# Minibinder design against a DUF371 domain-containing protein from Ignisphaera

Target sequence: MVIISKEYLEARGHPMIRALHTTTFEITKDSDIGPRGDCIIGVKLDRGVGELDEKFKNILRKDFSIVLIALYTEDNIGDIVIATGSSKLLLSDNRRIVVRKSSFIGPETLAIRANKAARDINREFIKRIQDTSIKIYIELYAIDLEDSINPRLNMLLKLM

Starting binder sequence: QKERFEEIKKELVEIFKEILKELAKRSGFGKKDFEKWVDKYLPDFEDYLDDYLEKKYKEAFKR

Folding the sequences together gives this model.
């Protein structure tokens, strides 16, 4: 049986989105993008990582968890990012969501060991969201591998 | 042991497809858009799983 928790968030585009950062991407409640904003791919985020549902956050805090991050516009331009959770995640920042290719964790970090940072996100999507009028839909799926993988995985881990 | 990891990978691939199906339903994606997203992102997910499961396997053996 698979345990999946879901979150649905929204943000907006911004003409200053560059999305050139090589190791992270960020979505923020801020309405402006400062000079260091090359990781930012969305503004006016509705909820930061600390404001996510506790069931969802509990799955993210498992070392055996996978996170899917779907980003898309109303006209179906988007991308999917794949990352992992960790028992070390803090999930406490109320203004931002940050996803990292590395294993570094701050209060804002949703997930680590991601397959994409800002630079890697679909450039058609990035171009589309360089406008404040564009809504960005964010769907998060946390997949619990500890409790949803059948007895074979548990038995395998015990034998090792 | 490799056989068991392949079974887990198959289950996760089906979960990924179900997630994309649900996303298509929620977003109003048509069937063609859903199939395009599966074709585009399934290889990424399979590659990620290969690396992820290999790492978890190696970590288990260090115990």
């Amino acid at each position: 049986m698979v345990i999946i928790s879901k979150e649905y968030l929204e943000a907006r585009g911004h003409p200053m989105i560059r999305a050139l950062h090589t190791t992270t991407f960020e979505i923020t409640k801020d309405s402006d993008i400062g000079p260091r904003g090359d990781c930012i791919i969305g503004v006016k985020l509705d909820r930061g990582v600390g404001e996510l549902d506790e069931k969802f956050k509990n799955i993210l805090r498992k070392d055996f968890s996978i996170v899917l991050i779907a980003l898309y516009t109303e006209d179906n331009i988007g991308d999917i990012v794949i990352a992992t959770g960790s028992s070390k995640l803090l999930l406490s920042d109320n203004r931002r969501i940050v996803v990292r290719k590395s294993s570094f964790i701050g209060p804002e970090t949703l997930a680590i060991r991601a397959n994409k940072a800002a630079r890697d996100i679909n450039r058609e999507f990035i171009k589309r969201i360089q406008d404040t009028s564009i809504k960005i839909y964010i769907e998060l799926y946390a997949i619990d591998l500890e409790d949803s993988i059948n007895p074979r995985l548990n038995m395998l881990l015990k034998l090792m | 042991q490799k056989e068991r990891f392949e079974e887990i990978k198959k289950e996760l691939v089906e979960i990924f497809k179900e997630i994309l199906k649900e996303l298509a339903k929620r977003s109003g994606f048509g069937k063609k858009d859903f199939e395009k997203w599966v074709d585009k992102y399934l290889p990424d997910f399979e590659d990620y799983l290969d690396d992820y499961l290999e790492k978890k396997y190696k970590e288990a053996f260090k115990r």

All structures and binding effects described here are computed predictions that experiments would have to confirm.

## 1. p.Phe5Leu/p.Leu12Glu/p.Asp44Gly/p.Tyr52Gln

On the starting binder's first helix, Phe5 grazes target Leu153 and Leu12 rests on target Leu145. On the second, Asp44 forms a salt bridge with target Lys116, while Tyr52 covers target Ile66, Thr84 and Leu145 and hydrogen-bonds to the Ser65 backbone.

The variant scores far below the starting design, which remains the baseline. No reliable binding arrangement emerges. Polar residues facing Leu145 and a helix-weakening glycine are both plausible causes.

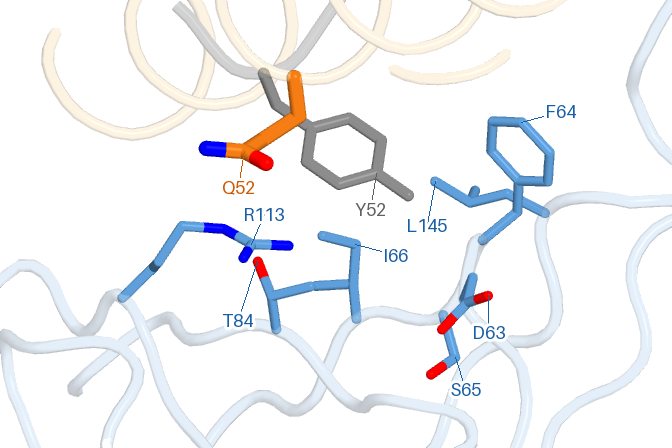
Binder mutation p.Tyr52Gln near target Ser65, Ile66, Thr84 and Leu145, with the old side chain gray, the new one orange and target residues blue. These views use one predicted model apiece and draw its polar contacts as dashes; the text follows the consensus of the predictions, so the two can differ.

## 2. p.Phe29Met/p.Tyr52Phe

Binder Phe29, in the loop between the helices, lies against target Asn76. Tyr52 offers its ring to the target's Ile66 patch and its hydroxyl to the Ser65 backbone.

This pair scores above the baseline and replaces it. Met29 only brushes Asn76. Phe52 gives up the hydrogen bond but keeps the packing and adds target Phe64, suggesting that this greasy site needs the ring more than the hydroxyl. Either mutation could supply the gain.

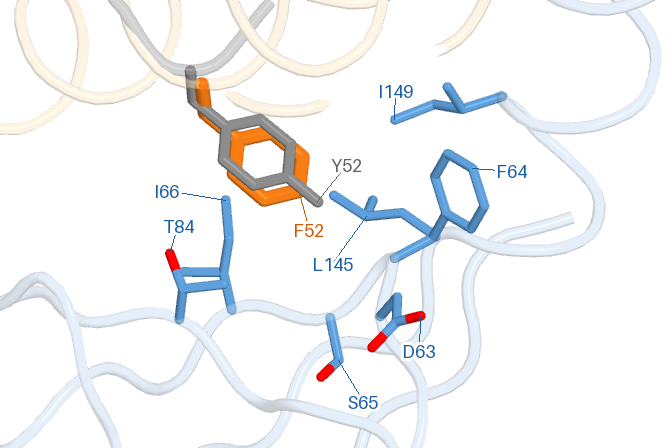
Binder mutation p.Tyr52Phe among target Phe64, Ser65, Ile66, Thr84 and Leu145.

## 3. p.Ile8Glu/p.Leu23Ile/p.Tyr41Lys/p.Phe61Asp

Binder Ile8 contacts target Ile149 and Arg152, Leu23 meets target Tyr72 and Glu139, and Phe61 covers target Leu157 and Met160. Binder Tyr41 lies on target Asp79 and Ile80, hydrogen-bonding to Asp79 and the Gly78 backbone.

The result scores below the baseline, and the binder shifts position. Lys41 pairs with Asp79 but approaches positive target Lys116, while Glu8 nears negative target Asp147. Ile23 makes only glancing contacts and Asp61 no lasting ones. Exchanging packing for poorly placed charge probably contributes.

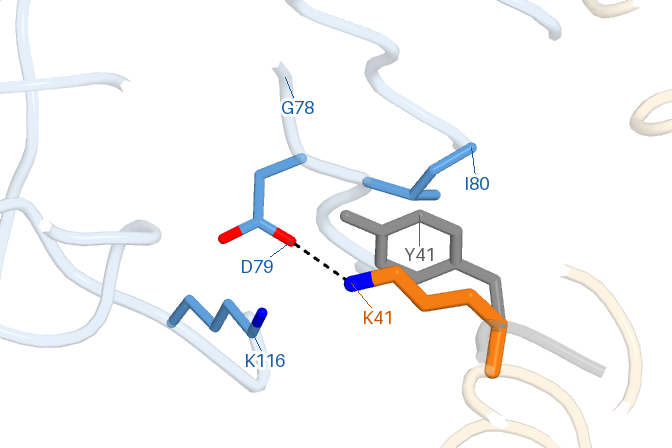
Binder mutation p.Tyr41Lys beside target Gly78, Asp79, Ile80 and Lys116.

## 4. p.Arg4Val/p.Phe45Ile

Binder Arg4 skims target Leu156 and Leu159. Phe45, on the second helix, spans target strand residues Leu68 and Ile82.

Together the mutations score below the baseline. Val4 gains packing on Leu156, but Ile45 reaches only Ile82, and binder Asp44 loses its salt bridge to target Lys116. A shorter, branched side chain seems unable to fill the ring's space.

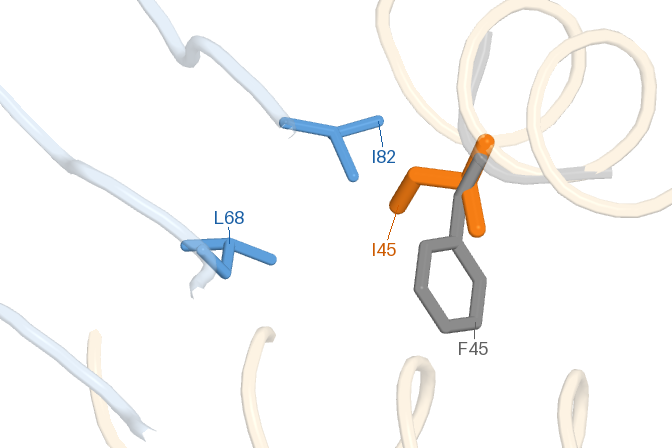
Binder mutation p.Phe45Ile opposite target Leu68 and Ile82.

## 5. p.Ser27Phe/p.Phe45Trp/p.Leu49Glu/p.Phe61Gln

Binder Ser27 sits against target Tyr72, and Leu49 lightly touches target Ile66. Binder Phe45 covers the target's Leu68 and Ile82, and Phe61 its Leu157 and Met160.

The variant scores far below the baseline, with no dependable placement on the target. Crowding from two enlarged side chains, or a new charge beside hydrophobic Ile66, could be responsible.

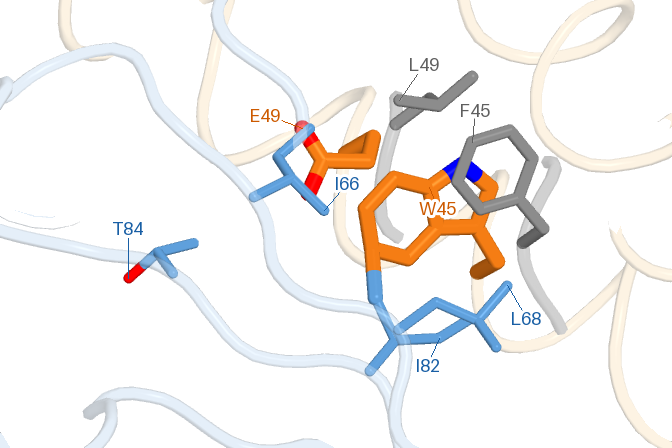
Binder mutations p.Phe45Trp/p.Leu49Glu near target Ile66, Leu68, Ile82 and Thr84.

## 6. p.Phe45Trp/p.Tyr48Phe

One helical turn from Phe45 and its contacts with target Leu68 and Ile82, binder Tyr48 packs against target Ile66, Ile82, Ala83 and Asn115. It also hydrogen-bonds to target Thr84 and the backbones of Thr84 and Arg113.

This design scores far below the baseline. Trp45 keeps both partners and adds target Ile80, while Phe48 retains much of its packing but loses every hydrogen bond. The missing hydroxyl is a likely cause, although tryptophan's bulk may also hurt.

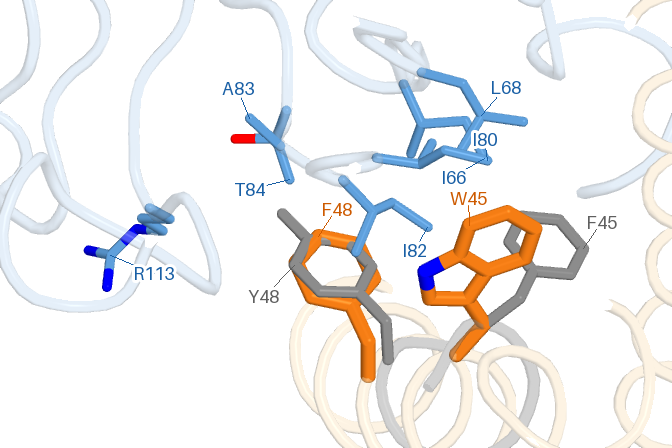
Binder mutations p.Phe45Trp/p.Tyr48Phe with target Leu68, Ile80, Ile82, Thr84 and Arg113.

## 7. p.Phe5Leu/p.Tyr41Lys

In the baseline, binder Phe5 rests on target Leu153 and Leu156, and Tyr41 grips the target strand from Gly78 to Ile80.

The score falls far below the baseline. Leu5 makes no persistent contact, and binder Trp37 leaves target Gly78. Lys41 again pairs with target Asp79 next to the like-charged Lys116. One salt bridge appears a poor substitute for tyrosine's combined packing and hydrogen bonding.

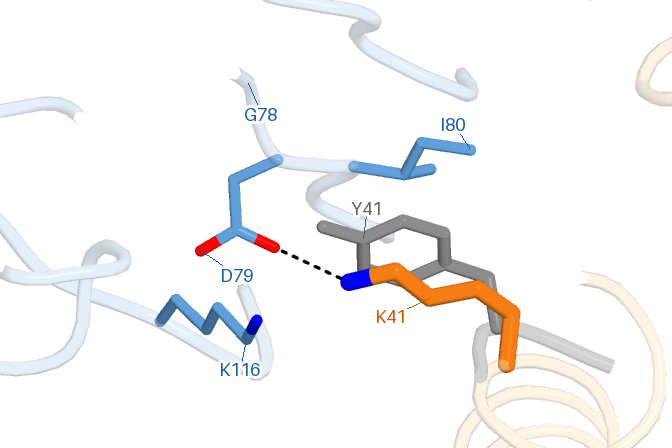
Binder mutation p.Tyr41Lys facing target Asp79, Ile80 and Lys116.

## 8. p.Leu12Ile/p.Ala60Glu

Binder Leu12 touches target Leu145, and Ala60, late in the second helix, touches target Leu157.

The variant scores about level with the baseline and is not adopted. Both contacts survive. Ile12 adds target Ile149, but binder Ile8 loses that residue and binder Phe52 loses Leu145, so packing seems to be redistributed without net benefit.

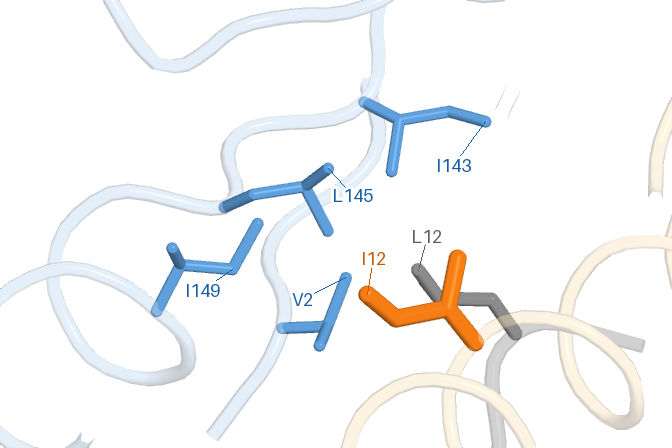
Binder mutation p.Leu12Ile near target Val2, Ile143, Leu145 and Ile149.

## 9. p.Arg4Leu/p.Arg26Asn/p.Lys55Glu/p.Ala60Val

Binder Arg4 grazes target Leu156 and Leu159, while Arg26 lies on target Tyr8 and forms a salt bridge with target Glu139. Binder Lys55 sits near another positive charge, target Arg113, and Ala60 meets target Leu157.

Scoring above the baseline, this variant takes its place with all four mutations. Leu4 packs against target Arg152 and Leu156, and Val60 reaches target Leu153, Asn154 and Leu157. Asn26 hydrogen-bonds to Glu139, and Glu55 turns repulsion into a salt bridge with Arg113. Fuller coverage of the target helix and better charge matching may both help, but their shares cannot be separated.

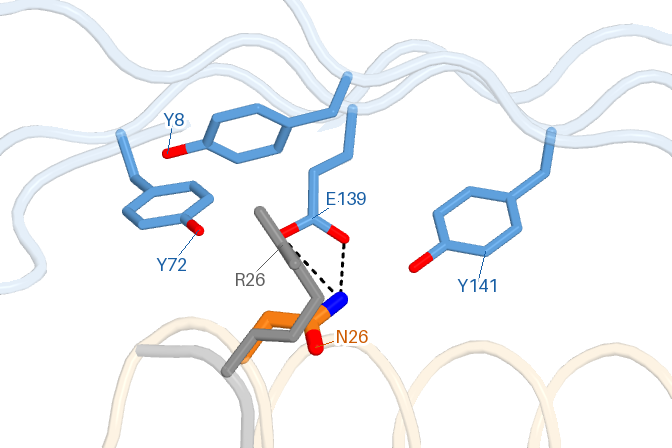
Binder mutation p.Arg26Asn beside target Tyr8, Tyr72, Glu139 and Tyr141.

## 10. p.Asp33Gln/p.Tyr41Gln

Binder Asp33 has no regular partner on the target. Tyr41 hydrogen-bonds to target Gly78 and Asp79 and lies against Ile80.

The pair scores far below the new baseline. Gln33 brushes target Asn76, and Gln41 makes only faint contacts. Glutamine can form hydrogen bonds, but it probably lacks the reach and flat surface this site favors.

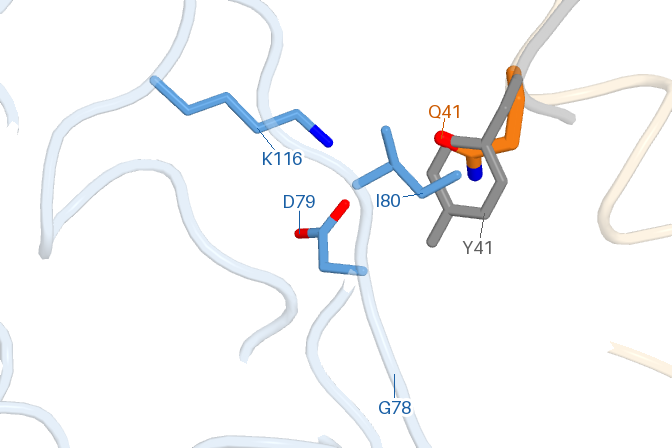
Binder mutation p.Tyr41Gln with target Gly78, Asp79, Ile80 and Lys116.

## 11. p.Tyr41Gln/p.Leu42Val

Binder Tyr41, on the target's Gly78 to Ile80 strand, now changes along with Leu42, which makes no sustained target contact.

This combination also scores far below the baseline. Gln41 just reaches Ile80, Val42 remains uninvolved, and binder Trp37 loses Gly78. Two large drops sharing p.Tyr41Gln point to the lost tyrosine, though neither tests it alone.

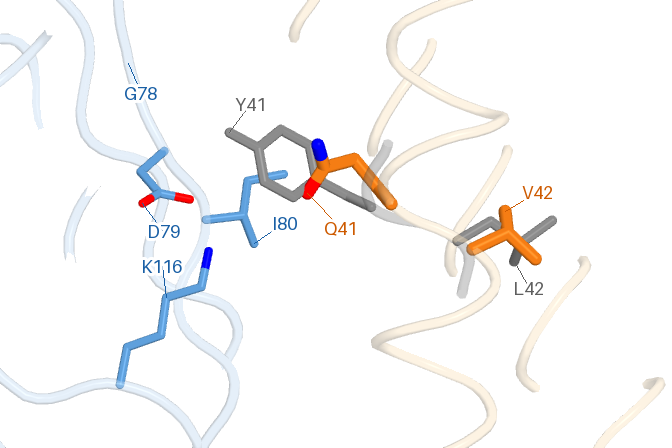
Binder mutations p.Tyr41Gln/p.Leu42Val near target Gly78, Asp79 and Ile80.

## 12. p.Glu11Ser/p.Phe16Ile/p.Glu55Asp/p.Lys56Ala

Binder Glu11 and Glu55 form salt bridges with target Arg152 and Arg113, respectively. Binder Phe16 contacts target Leu68, while Lys56 lies on target Phe64 and hydrogen-bonds to the Asp63 backbone.

The variant scores below the baseline. Ile16 keeps Leu68, and Ala56 touches target Phe64 and Ile149, but both salt bridges and the hydrogen bond disappear. The shorter side chains presumably cannot reach their polar partners.

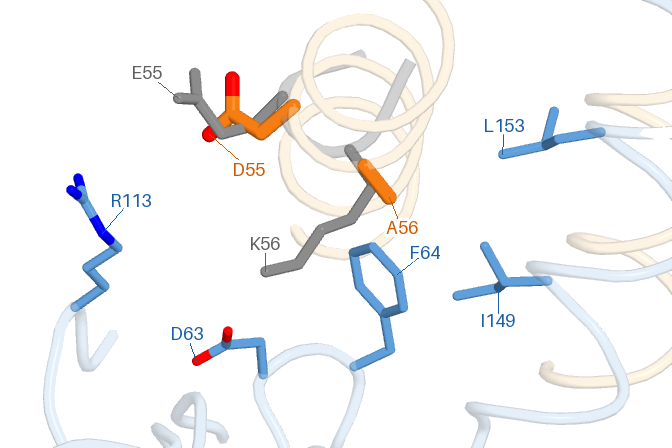
Binder mutations p.Glu55Asp/p.Lys56Ala near target Asp63, Phe64, Arg113 and Ile149.

## 13. p.Phe16His/p.Phe45Leu/p.Leu53Phe/p.Tyr57Phe

Binder Phe16 and Phe45 converge on target Leu68 from different helices, with Phe45 also covering Ile82. Binder Leu53 and Tyr57 meet target Ile149 and Leu156, respectively.

These mutations score far below the baseline. Phe53 keeps Ile149, but His16 and Phe57 have no stable contacts, and Leu45 holds only Ile82. Removing both rings from hydrophobic Leu68 is a plausible explanation.

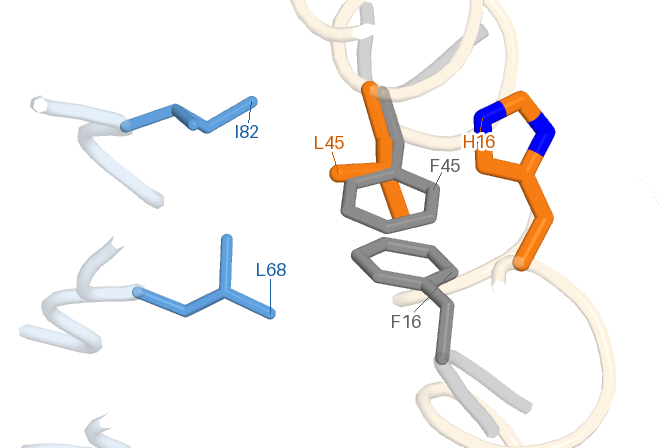
Binder mutations p.Phe16His/p.Phe45Leu around target Leu68 and Ile82.

## 14. p.Glu11Gln/p.Leu23Val

Binder Glu11 pairs with target Arg152, and Leu23 sits against target Ala70, Tyr72 and Glu139.

The score is roughly unchanged, and the baseline stays. Gln11 loses the salt bridge, suggesting that it is dispensable. Val23 keeps Ala70 and Tyr72 and trades Glu139 for target Tyr141, so a smaller hydrophobic residue appears to fit.

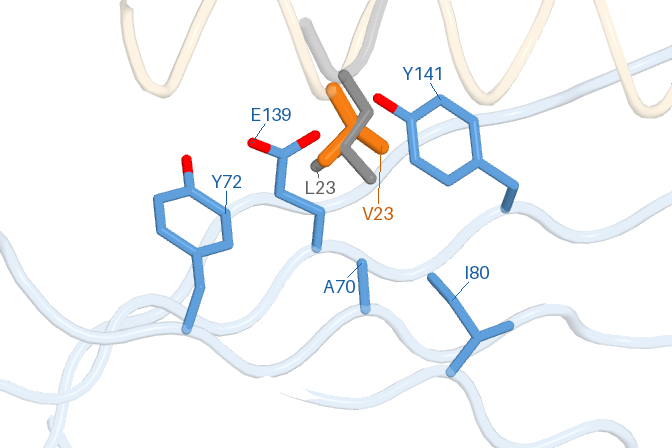
Binder mutation p.Leu23Val among target Ala70, Tyr72, Glu139 and Tyr141.

## 15. p.Phe16Leu/p.Tyr41Phe/p.Tyr57Ile/p.Arg63Met

Binder Phe16 rests on target Leu68, Tyr41 on target Gly78 to Ile80, and Tyr57 on target Leu156. The binder's terminal Arg63 skims target Asn150 and Asn154.

The design scores far below the baseline. Phe41 preserves the packing but loses both hydrogen bonds, and Leu16 scarcely reaches Leu68. Ile57 moves to target Leu153, while Met63 has no steady partner. The hydroxyl at position 41 may matter, though the other mutations cloud that inference.

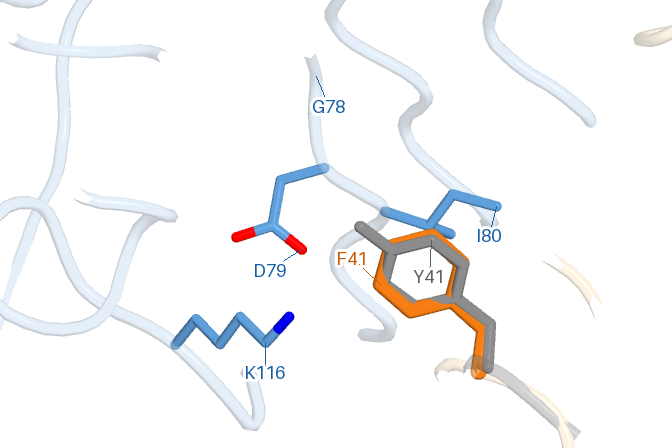
Binder mutation p.Tyr41Phe beside target Gly78, Asp79 and Ile80.

## 16. p.Asn26Tyr/p.Tyr48Thr

Binder Asn26 hydrogen-bonds to target Glu139. Tyr48 packs around target Ile82 and hydrogen-bonds to target Thr84 and the Arg113 backbone.

The outcome is a score far below the baseline. Tyr26 lies on target Tyr8 and Glu139 without the hydrogen bond, and Thr48 keeps only Ile82. Together with variant 6, this suggests that position 48 needs a hydroxyl held at the end of a ring.

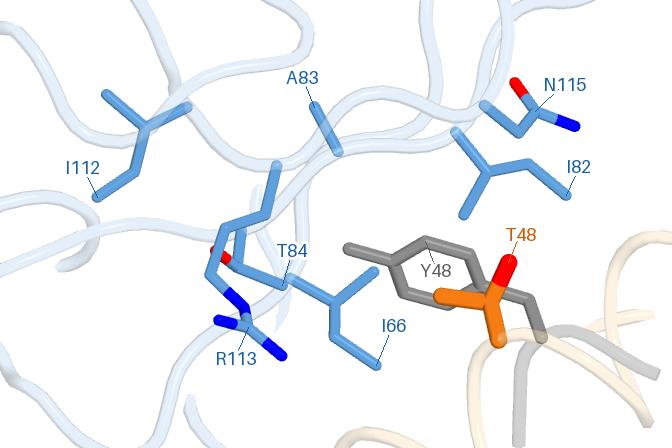
Binder mutation p.Tyr48Thr with target Ile66, Ile82, Thr84, Arg113 and Asn115.

## 17. p.Leu23Val/p.Ser27Ala

Binder Leu23 and Ser27 both touch target Tyr72, with Leu23 also meeting Ala70 and Glu139.

The variant scores about the same as the baseline, which is retained. Val23 again reaches target Tyr141, while Ala27 keeps Tyr72 and adds a backbone hydrogen bond to target Asn76. Binder Glu55 loses its bridge to target Arg113, so that pairing may be optional or offset here.

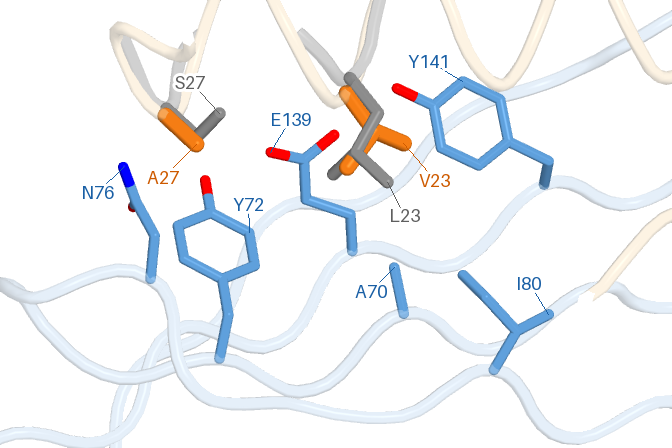
Binder mutations p.Leu23Val/p.Ser27Ala near target Ala70, Tyr72, Asn76 and Tyr141.

## The resulting design

The best design is variant 9, which carries p.Arg4Leu/p.Arg26Asn/p.Phe29Met/p.Tyr52Phe/p.Lys55Glu/p.Ala60Val. It scores far above the starting binder, and its interface is predicted with confidence.

Final binder sequence: QKELFEEIKKELVEIFKEILKELAKNSGMGKKDFEKWVDKYLPDFEDYLDDFLEEKYKEVFKR

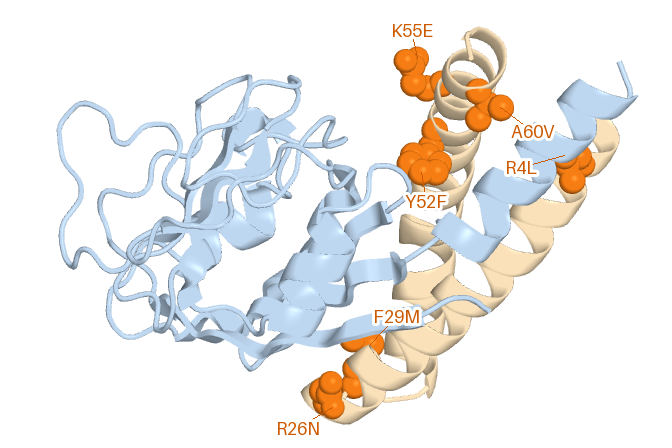
The whole final complex, with the target pale blue, the binder pale orange and side chains that differ from the start as orange spheres.

## What the predictions favor

The predictions favor tyrosine at binder positions 41 and 48, where a ring packs on the target's strands and a hydroxyl reaches its backbone. Phenylalanine suits binder positions 16 and 45 over target Leu68, and position 52 beside target Phe64 and Ile66. Every variant altering 16, 41, 45 or 48 scores lower, although each carries other mutations too.

Around this center, the modelled interface uses hydrophobic binder residues: Ile19 on target Ile4, Leu68, Tyr141 and Ile143, Leu12 on target Leu145, and Leu4, Ile8, Val60 and Phe61 along the target's C-terminal region. Glutamate at binder position 55 complements target Arg113, though individual salt bridges seem less important than the aromatic contacts. Binder Ile12, Val23 and Ala27 appear tolerated.

The predictions argue against shrinking the central aromatics, enlarging binder Phe45 to tryptophan, or removing the hydroxyl from Tyr41 or Tyr48. They also discourage trading hydrophobic packing for charge, especially beside like-charged target residues such as Lys116 or Asp147.